# Mutations in a minibinder against a Miscanthus BTB domain protein

The target was a BTB domain-containing protein from Miscanthus, possibly a single domain of the full protein.

Target sequence: MRPPNQHLHLGHLLANQVGTEVEFEVGGDLFSAHKCILASQSTAEFFGQAGKGSCADRRHGAEVFKALLHFIYTDALLEVHEEDKIVMAQGLLVMADRYAMERLKLICADMLCSYINDARTAITTLDLADKHGCRRLREACKKFLTDNFARVGP

The site lay on helices and a loop near the end of this chain, where hydrophobic side chains sat beside charged ones. The binder had 67 residues and faced the site with two helices and the loop between them.

Starting binder sequence: SEAEAAREATRAFLNALASVMGNISERTMRDLYAIAEEIRRLNERLRRRRHHHHHHHHHHHHRRRRR

This is the structural model for those sequences.
Amino acid sequence: MRPPNQHLHLGHLLANQVGTEVEFEVGGDLFSAHKCILASQSTAEFFGQAGKGSCADRRHGAEVFKALLHFIYTDALLEVHEEDKIVMAQGLLVMADRYAMERLKLICADMLCSYINDARTAITTLDLADKHGCRRLREACKKFLTDNFARVGP
Amino acid sequence: SEAEAAREATRAFLNALASVMGNISERTMRDLYAIAEEIRRLNERLRRRRHHHHHHHHHHHHRRRRR
Repeated sequence: MRPPNQHLHLGHLLANQVGTEVEFEVGGDLFSAHKCILASQSTAEFFGQAGKGSCADRRHGAEVFKALLHFIYTDALLEVHEEDKIVMAQGLLVMADRYAMERLKLICADMLCSYINDARTAITTLDLADKHGCRRLREACKKFLTDNFARVGP
Repeated sequence: SEAEAAREATRAFLNALASVMGNISERTMRDLYAIAEEIRRLNERLRRRRHHHHHHHHHHHHRRRRR
């Protein structure tokens, strides 16, 4: 069982920027972080940001990265506006897969299962699920498309 | 209005597919083609239903030449 408030202490380290050791440039924004905290949450290399552009959607890249750091430090997801929730969850899924953060990846996949609500969103999410190995999400997207576009009601 | 709903669903699905075509994986394309085939079958069933309702024992399709 996780002790209460441990992630709140780590959030203070991020907010205060004391002792940060590495910087990331994402979407024109700079983010500073602590190597030991990044290493504790990810098996992938955060250093040497090869593929910065592959964070990919430049309109939301910085916001997604901010949410990623927030989750790493606090184990909590930032609140997002309703109109942005799908794009943010998709972006977090991609970053979680890149940085080998399996728990966050599963959280994002579960959120997307409940969020898909039209054909375009379902297709783009299906493709993300396929590219990033999210079997449950892939099947949910396929079921949504079949149920809503290929079936006549009872 | 089942047929109208099916045509609208077809249009929505094809428009969505067109918006992402070329940027999706081969596996995803295979899944979408399978779903597109299911949609085609639905529209064919509904088209046959309209022909049955239109087709009564004195309907014109046999009688175009015998009227």

On the target, Ile123, Leu126, Leu145 and Phe149 offered a nonpolar surface that continued into the loop at Ala150, Arg151 and Val152. The charged residues included Arg120, Asp127, Asp130, Arg138 and Lys142. Throughout, residues numbered above 100 belong to the target and the rest to the binder.

All structures and outcomes here were computed from models of the binding interface, and none was measured. Each round mutated the parent sequence, meaning the best design up to that point, and was compared with it.

## Round 1: glutamate in place of Ala9, alanine in place of Leu42

With these two mutations, predicted affinity was far lower. In the parent, Ala9 on the first helix lay against the target's Phe149, and Leu42 on the second covered Ala150 and Val152. The variant could not be placed reliably. A charge beside the aromatic ring, the shortened leucine, or both may have been responsible.

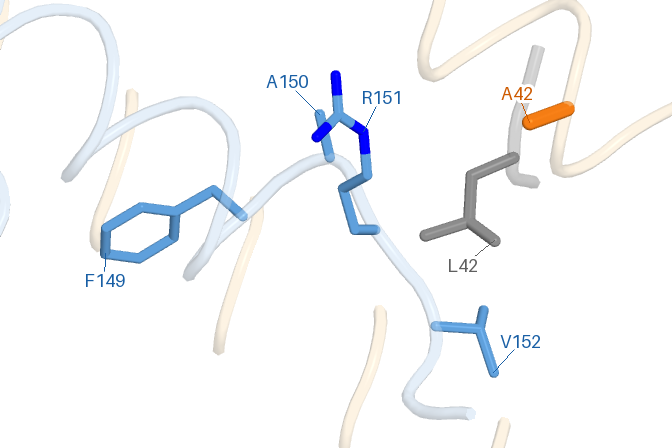
Alanine (orange) in place of Leu42 (gray), with the variant laid onto the parent's pose, beside target Phe149, Ala150, Arg151 and Val152 (blue). Dashes in these pictures mark polar contacts in a single prediction; a bond that most other predictions lack is treated as absent in the text.

## Round 2: tyrosine in place of Phe13, alanine in place of Leu42

This pair came out behind in the prediction. Phe13, on the first helix, had rested against the target's Leu145 and Phe149, where an added hydroxyl might lack a partner. The variant's binding mode was uncertain, and the tyrosine's effect could not be separated from that of trimming Leu42.

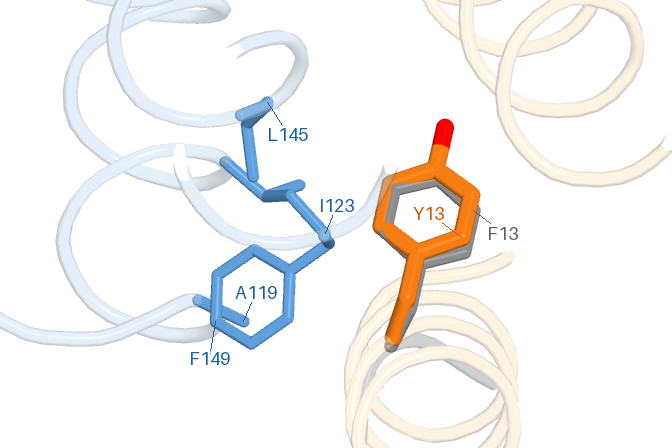
Tyrosine in place of Phe13, with target Ala119, Ile123, Leu145 and Phe149.

## Round 3: valine in place of Ile24

Valine increased predicted affinity and entered the parent sequence. Both side chains at this loop position leaned on the target's Asp127. Valine keeps isoleucine's branched shape with one carbon fewer, but the unchanged contact did not explain the gain.

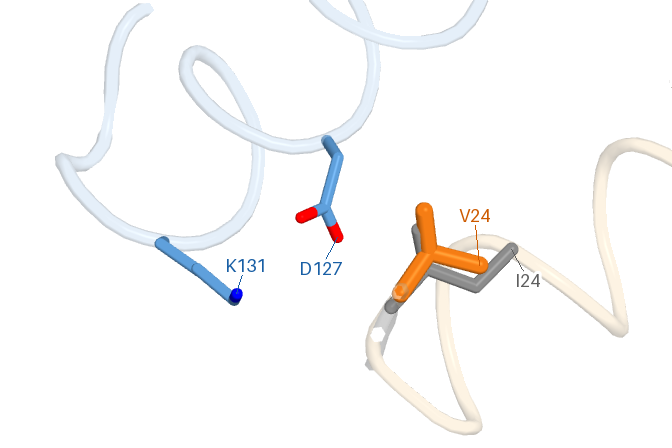
Valine in place of Ile24, with target Asp127 and Lys131.

## Round 4: glutamine in place of Ala5

The glutamine variant came out ahead in the prediction and became the parent sequence. Neither residue, early in the first helix, held a lasting contact with the target, so the contacts offered no reason for the improvement.

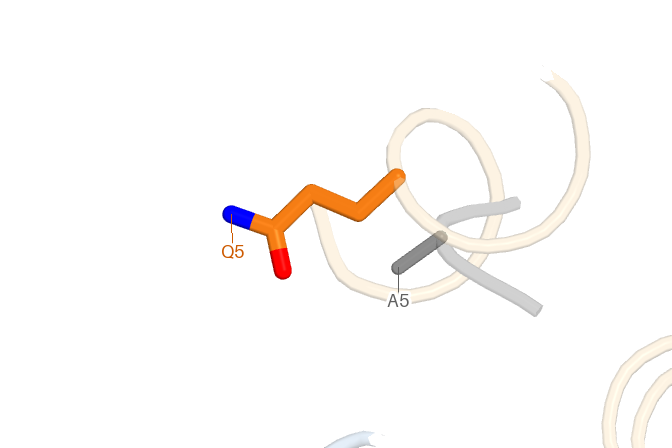
Glutamine in place of Ala5, with no target residue near enough to draw.

## Round 5: phenylalanine in place of Glu38, arginine in place of His53

Predicted affinity decreased sharply with these second-helix mutations. Glu38 had only grazed the target's Thr146, Ala150 and Arg151, while His53 had no stable contact. No dependable pose emerged for the variant. A bulky ring may have crowded the interface edge, though the arginine could also have contributed.

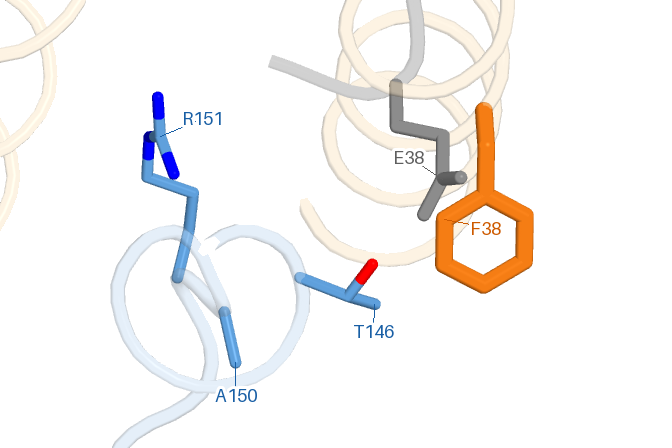
Phenylalanine in place of Glu38, with target Thr146, Ala150 and Arg151.

## Round 6: alanine in place of His61

Alanine left predicted affinity about the same and was not kept. The position lay in the binder's tail, where neither residue engaged the target consistently, in keeping with the neutral result.

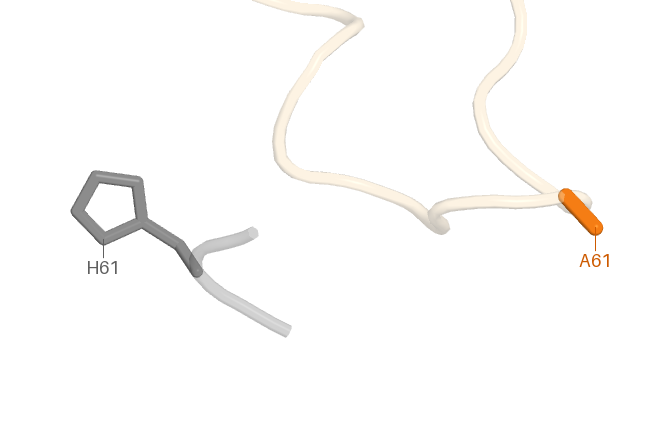
Alanine in place of His61, with the parent laid onto the new pose and no target residue near enough to draw.

## Round 7: threonine in place of Ile35

Threonine put the design far behind in the prediction. Ile35, on the second helix, had packed against the target's Leu145, and the variant had no convincing placement. Threonine is also branched but is smaller and polar, so it probably made a poor partner for the leucine.

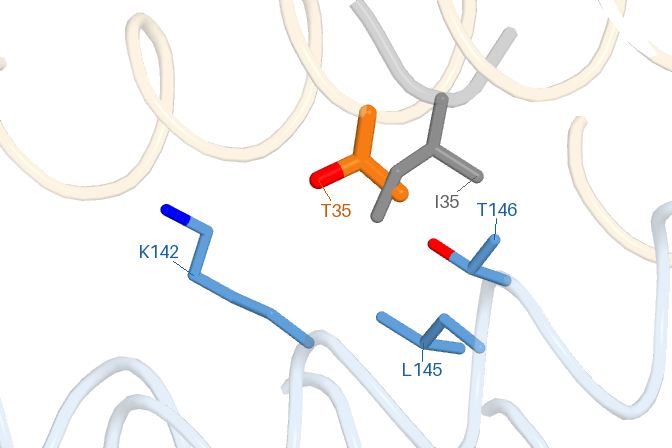
Threonine in place of Ile35, with target Lys142, Leu145 and Thr146.

## Round 8: glutamine in place of Arg11

Predicted affinity was much lower with glutamine here. Neither side chain at this first-helix position touched the target steadily. The mutation removed a positive charge, but the contacts left the loss unexplained.

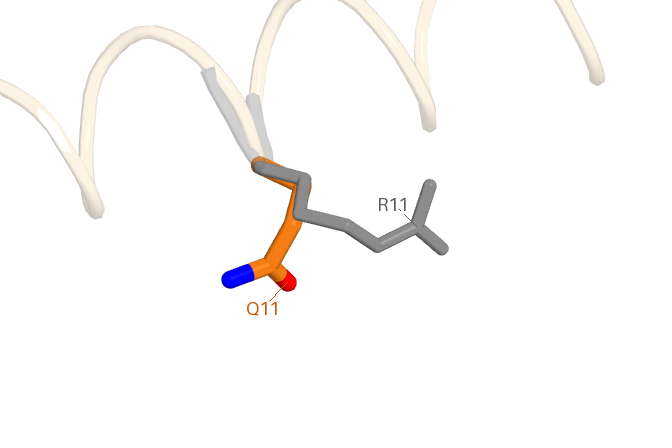
Glutamine in place of Arg11, with no target residue within drawing range.

## Round 9: phenylalanine in place of Asn23

This loop mutation brought a large decrease in predicted affinity. Asn23 had merely brushed the target's Asp127 and Lys131, and the variant's position was unresolved. Asparagine can adopt backbone angles that phenylalanine disfavors, so the loop may have changed shape.

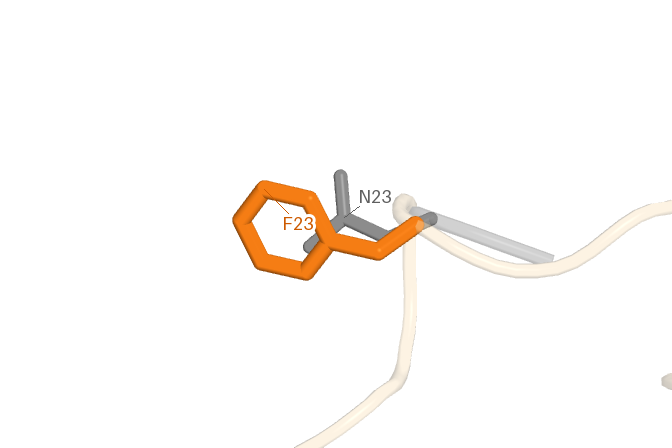
Phenylalanine in place of Asn23, with no target residue close enough to show.

## Round 10: leucine in place of Asp31

The leucine variant came out far behind in the prediction. From the second helix, Asp31 had formed salt bridges with the target's Arg138 and Lys142. Leucine still lay against Lys142 and also reached Leu126, but nonpolar packing apparently could not make up for the lost charge pairing.

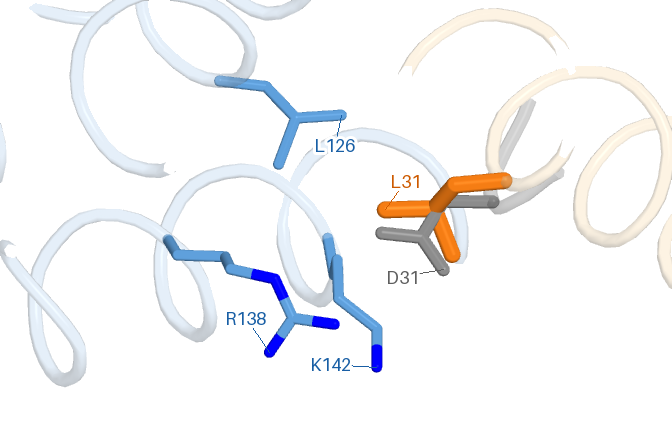
Leucine in place of Asp31, with target Leu126, Arg138 and Lys142.

## Round 11: glutamine in place of Arg27, phenylalanine in place of Glu38

Together these gave far lower predicted affinity. Arg27, early in the second helix, had formed a salt bridge with the target's Asp130 while sitting near the like-charged Arg138. Glutamine cannot form that bridge, but the variant could not be positioned with confidence. Phenylalanine at the peripheral position 38 also featured in round 5, so the loss could not be pinned on glutamine.

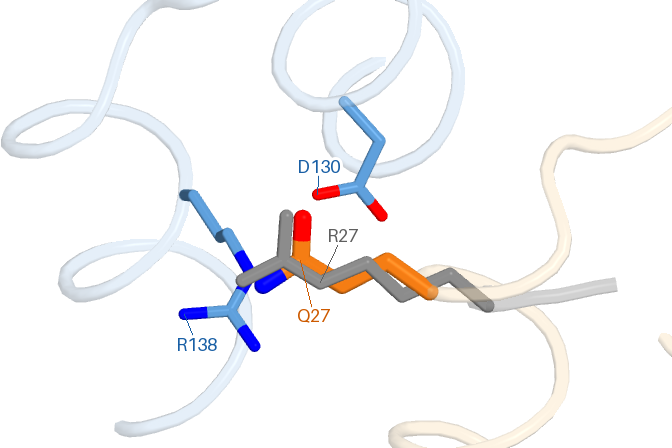
Glutamine in place of Arg27, with target Asp130 and Arg138.

## Round 12: threonine in place of Val20

Predicted affinity decreased steeply with threonine. Both residues, on the first helix, touched the target's Ile123, but exchanging a methyl for a hydroxyl probably set a polar group against hydrocarbon. Nearby, the target's Asp130 traded a hydrogen bond with the binder's Ser25 for one with Thr28, and lay close to the like-charged Asp31.

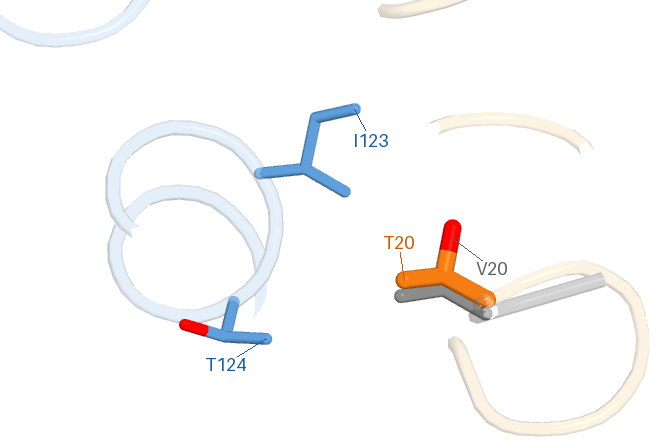
Threonine in place of Val20, with target Ile123 and Thr124.

## Round 13: isoleucine in place of Ser25

Isoleucine fell far behind the parent in the prediction. Ser25, in the loop, had hydrogen-bonded to the target's Asp127 and Asp130, with its backbone also bonding to Asp127. The variant lacked a trustworthy pose, plausibly because a bulky side chain with no hydroxyl suited these carboxylates poorly.

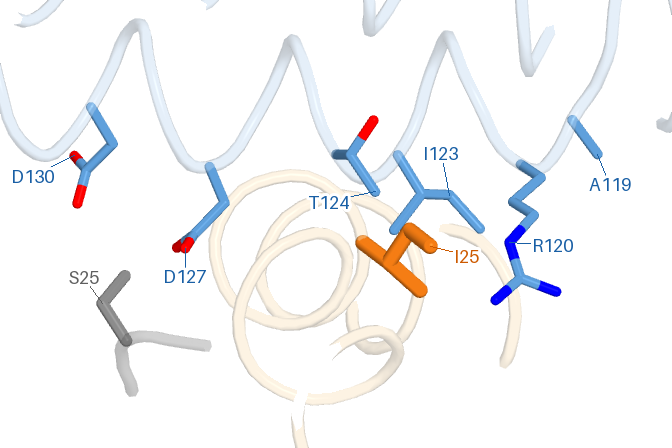
Isoleucine in place of Ser25, with the variant laid onto the parent's pose, among target residues including Ile123, Asp127 and Asp130.

## Round 14: lysine in place of Leu42

With lysine, predicted affinity was much lower. Leu42 had covered Ala150, Arg151 and Val152 in the target's loop, whereas lysine retained only Ala150. This single mutation suggested that the loop favored a broad nonpolar partner, consistent with the losses in rounds 1 and 2.

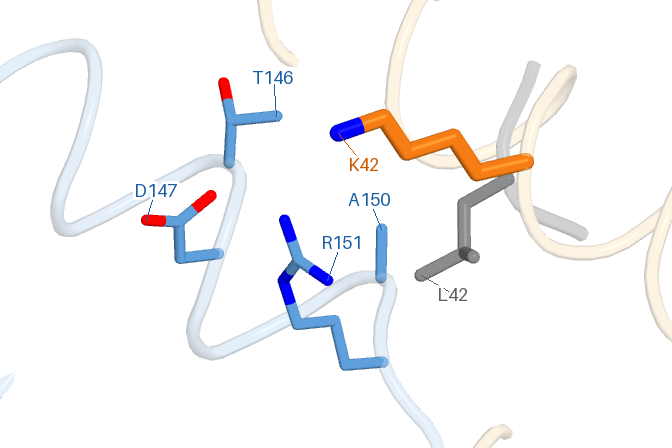
Lysine in place of Leu42, with the parent laid onto the new pose, beside target Thr146, Asp147, Ala150 and Arg151.

## Round 15: arginine in place of Ala12

Arginine greatly decreased predicted affinity. Ala12, on the first helix, had sat against the target's Phe149, while arginine made no persistent contact, perhaps being too long and polar for that spot. The target's Asp130 changed partners and neared the binder's Asp31, as in round 12.

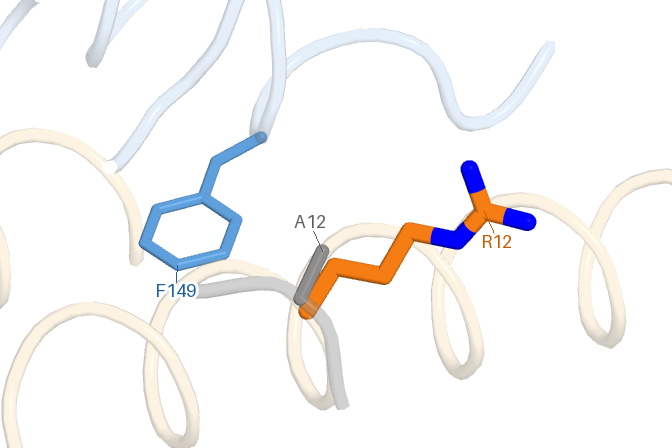
Arginine in place of Ala12, with target Phe149.

## Round 16: isoleucine in place of Phe13

The prediction placed the isoleucine variant far behind. Phe13 had spanned the target's Leu145 and Phe149, and without it the binder found no clear placement. Hydrophobicity alone seemed insufficient, with the ring's reach and flat shape probably mattering too.

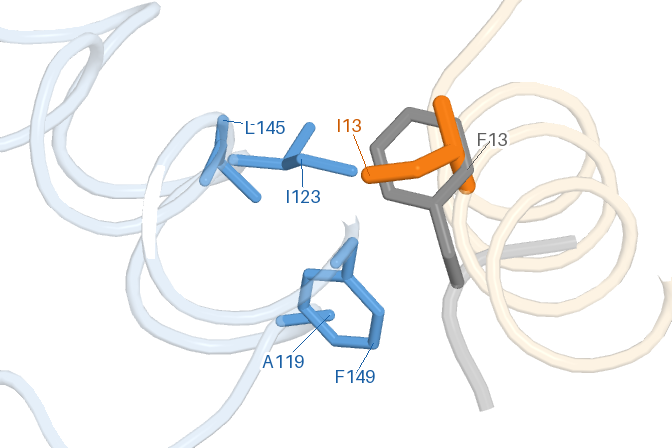
Isoleucine in place of Phe13, with target Ala119, Ile123, Leu145 and Phe149.

## Round 17: leucine in place of Ala16, lysine in place of Arg27

Predicted affinity was higher with this pair, and both were kept. On the first helix, leucine retained alanine's contacts with the target's Ala119 and Arg120 and extended to Ile123 and Phe149. Lys27 still touched Asp130, but without the salt bridge or the close approach to Arg138. Fuller hydrophobic packing, reduced repulsion, or both may have helped, as neither mutation was tested alone.

Elsewhere, the binder's Ile35 gained contact with Lys142, while Glu2 left Val152 and Ala9 left Phe149. The shift around Asp130 from rounds 12 and 15 recurred, so it was unlikely to explain those losses by itself.

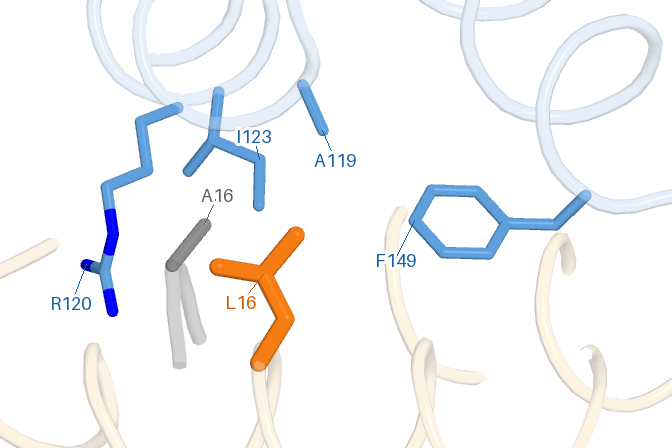
Leucine in place of Ala16, with target Ala119, Arg120, Ile123 and Phe149.

## The final design and what the target favored

The best design carried glutamine in place of Ala5, leucine in place of Ala16, valine in place of Ile24 and lysine in place of Arg27. Its predicted affinity was far higher than the starting binder's, and its interface was modelled with confidence.

Final binder sequence: SEAEQAREATRAFLNLLASVMGNVSEKTMRDLYAIAEEIRRLNERLRRRRHHHHHHHHHHHHRRRRR

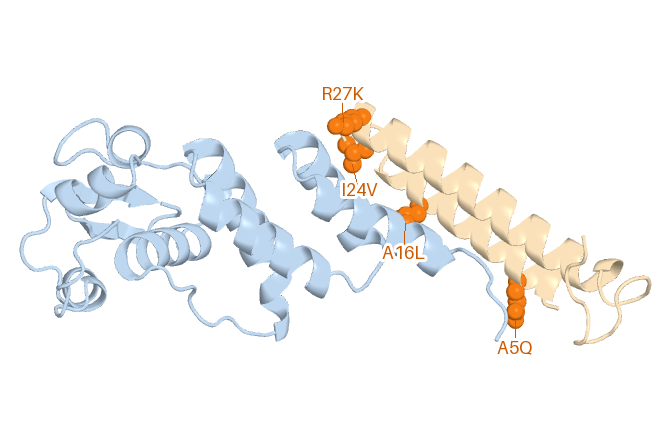
The final complex, with the target pale blue, the binder pale orange and the side chains changed from the start as orange spheres.

The predictions favored nonpolar cover for the target's Ile123, Leu126, Leu145, Phe149 and adjoining loop. On the binder, that meant phenylalanine at 13, a small residue at 12, and aliphatic side chains at 20, 35 and 42. Leucine at 16 joined this surface, though it was favored only as tested, alongside lysine at 27. Leu32 and Ile39 also packed there but were never varied.

At the target's charged patch, the predictions favored a small hydrogen-bond donor at binder position 25, facing Asp127 together with the unvaried Thr28, and an acidic residue at 31 facing Arg138. They disfavored polar or charged substitutions on the hydrophobic face, and hydrophobic replacements for Asn23, Ser25 or Asp31. They also favored keeping the binder's Gln5 and Arg11, so a lack of steady target contact did not make a position free to change.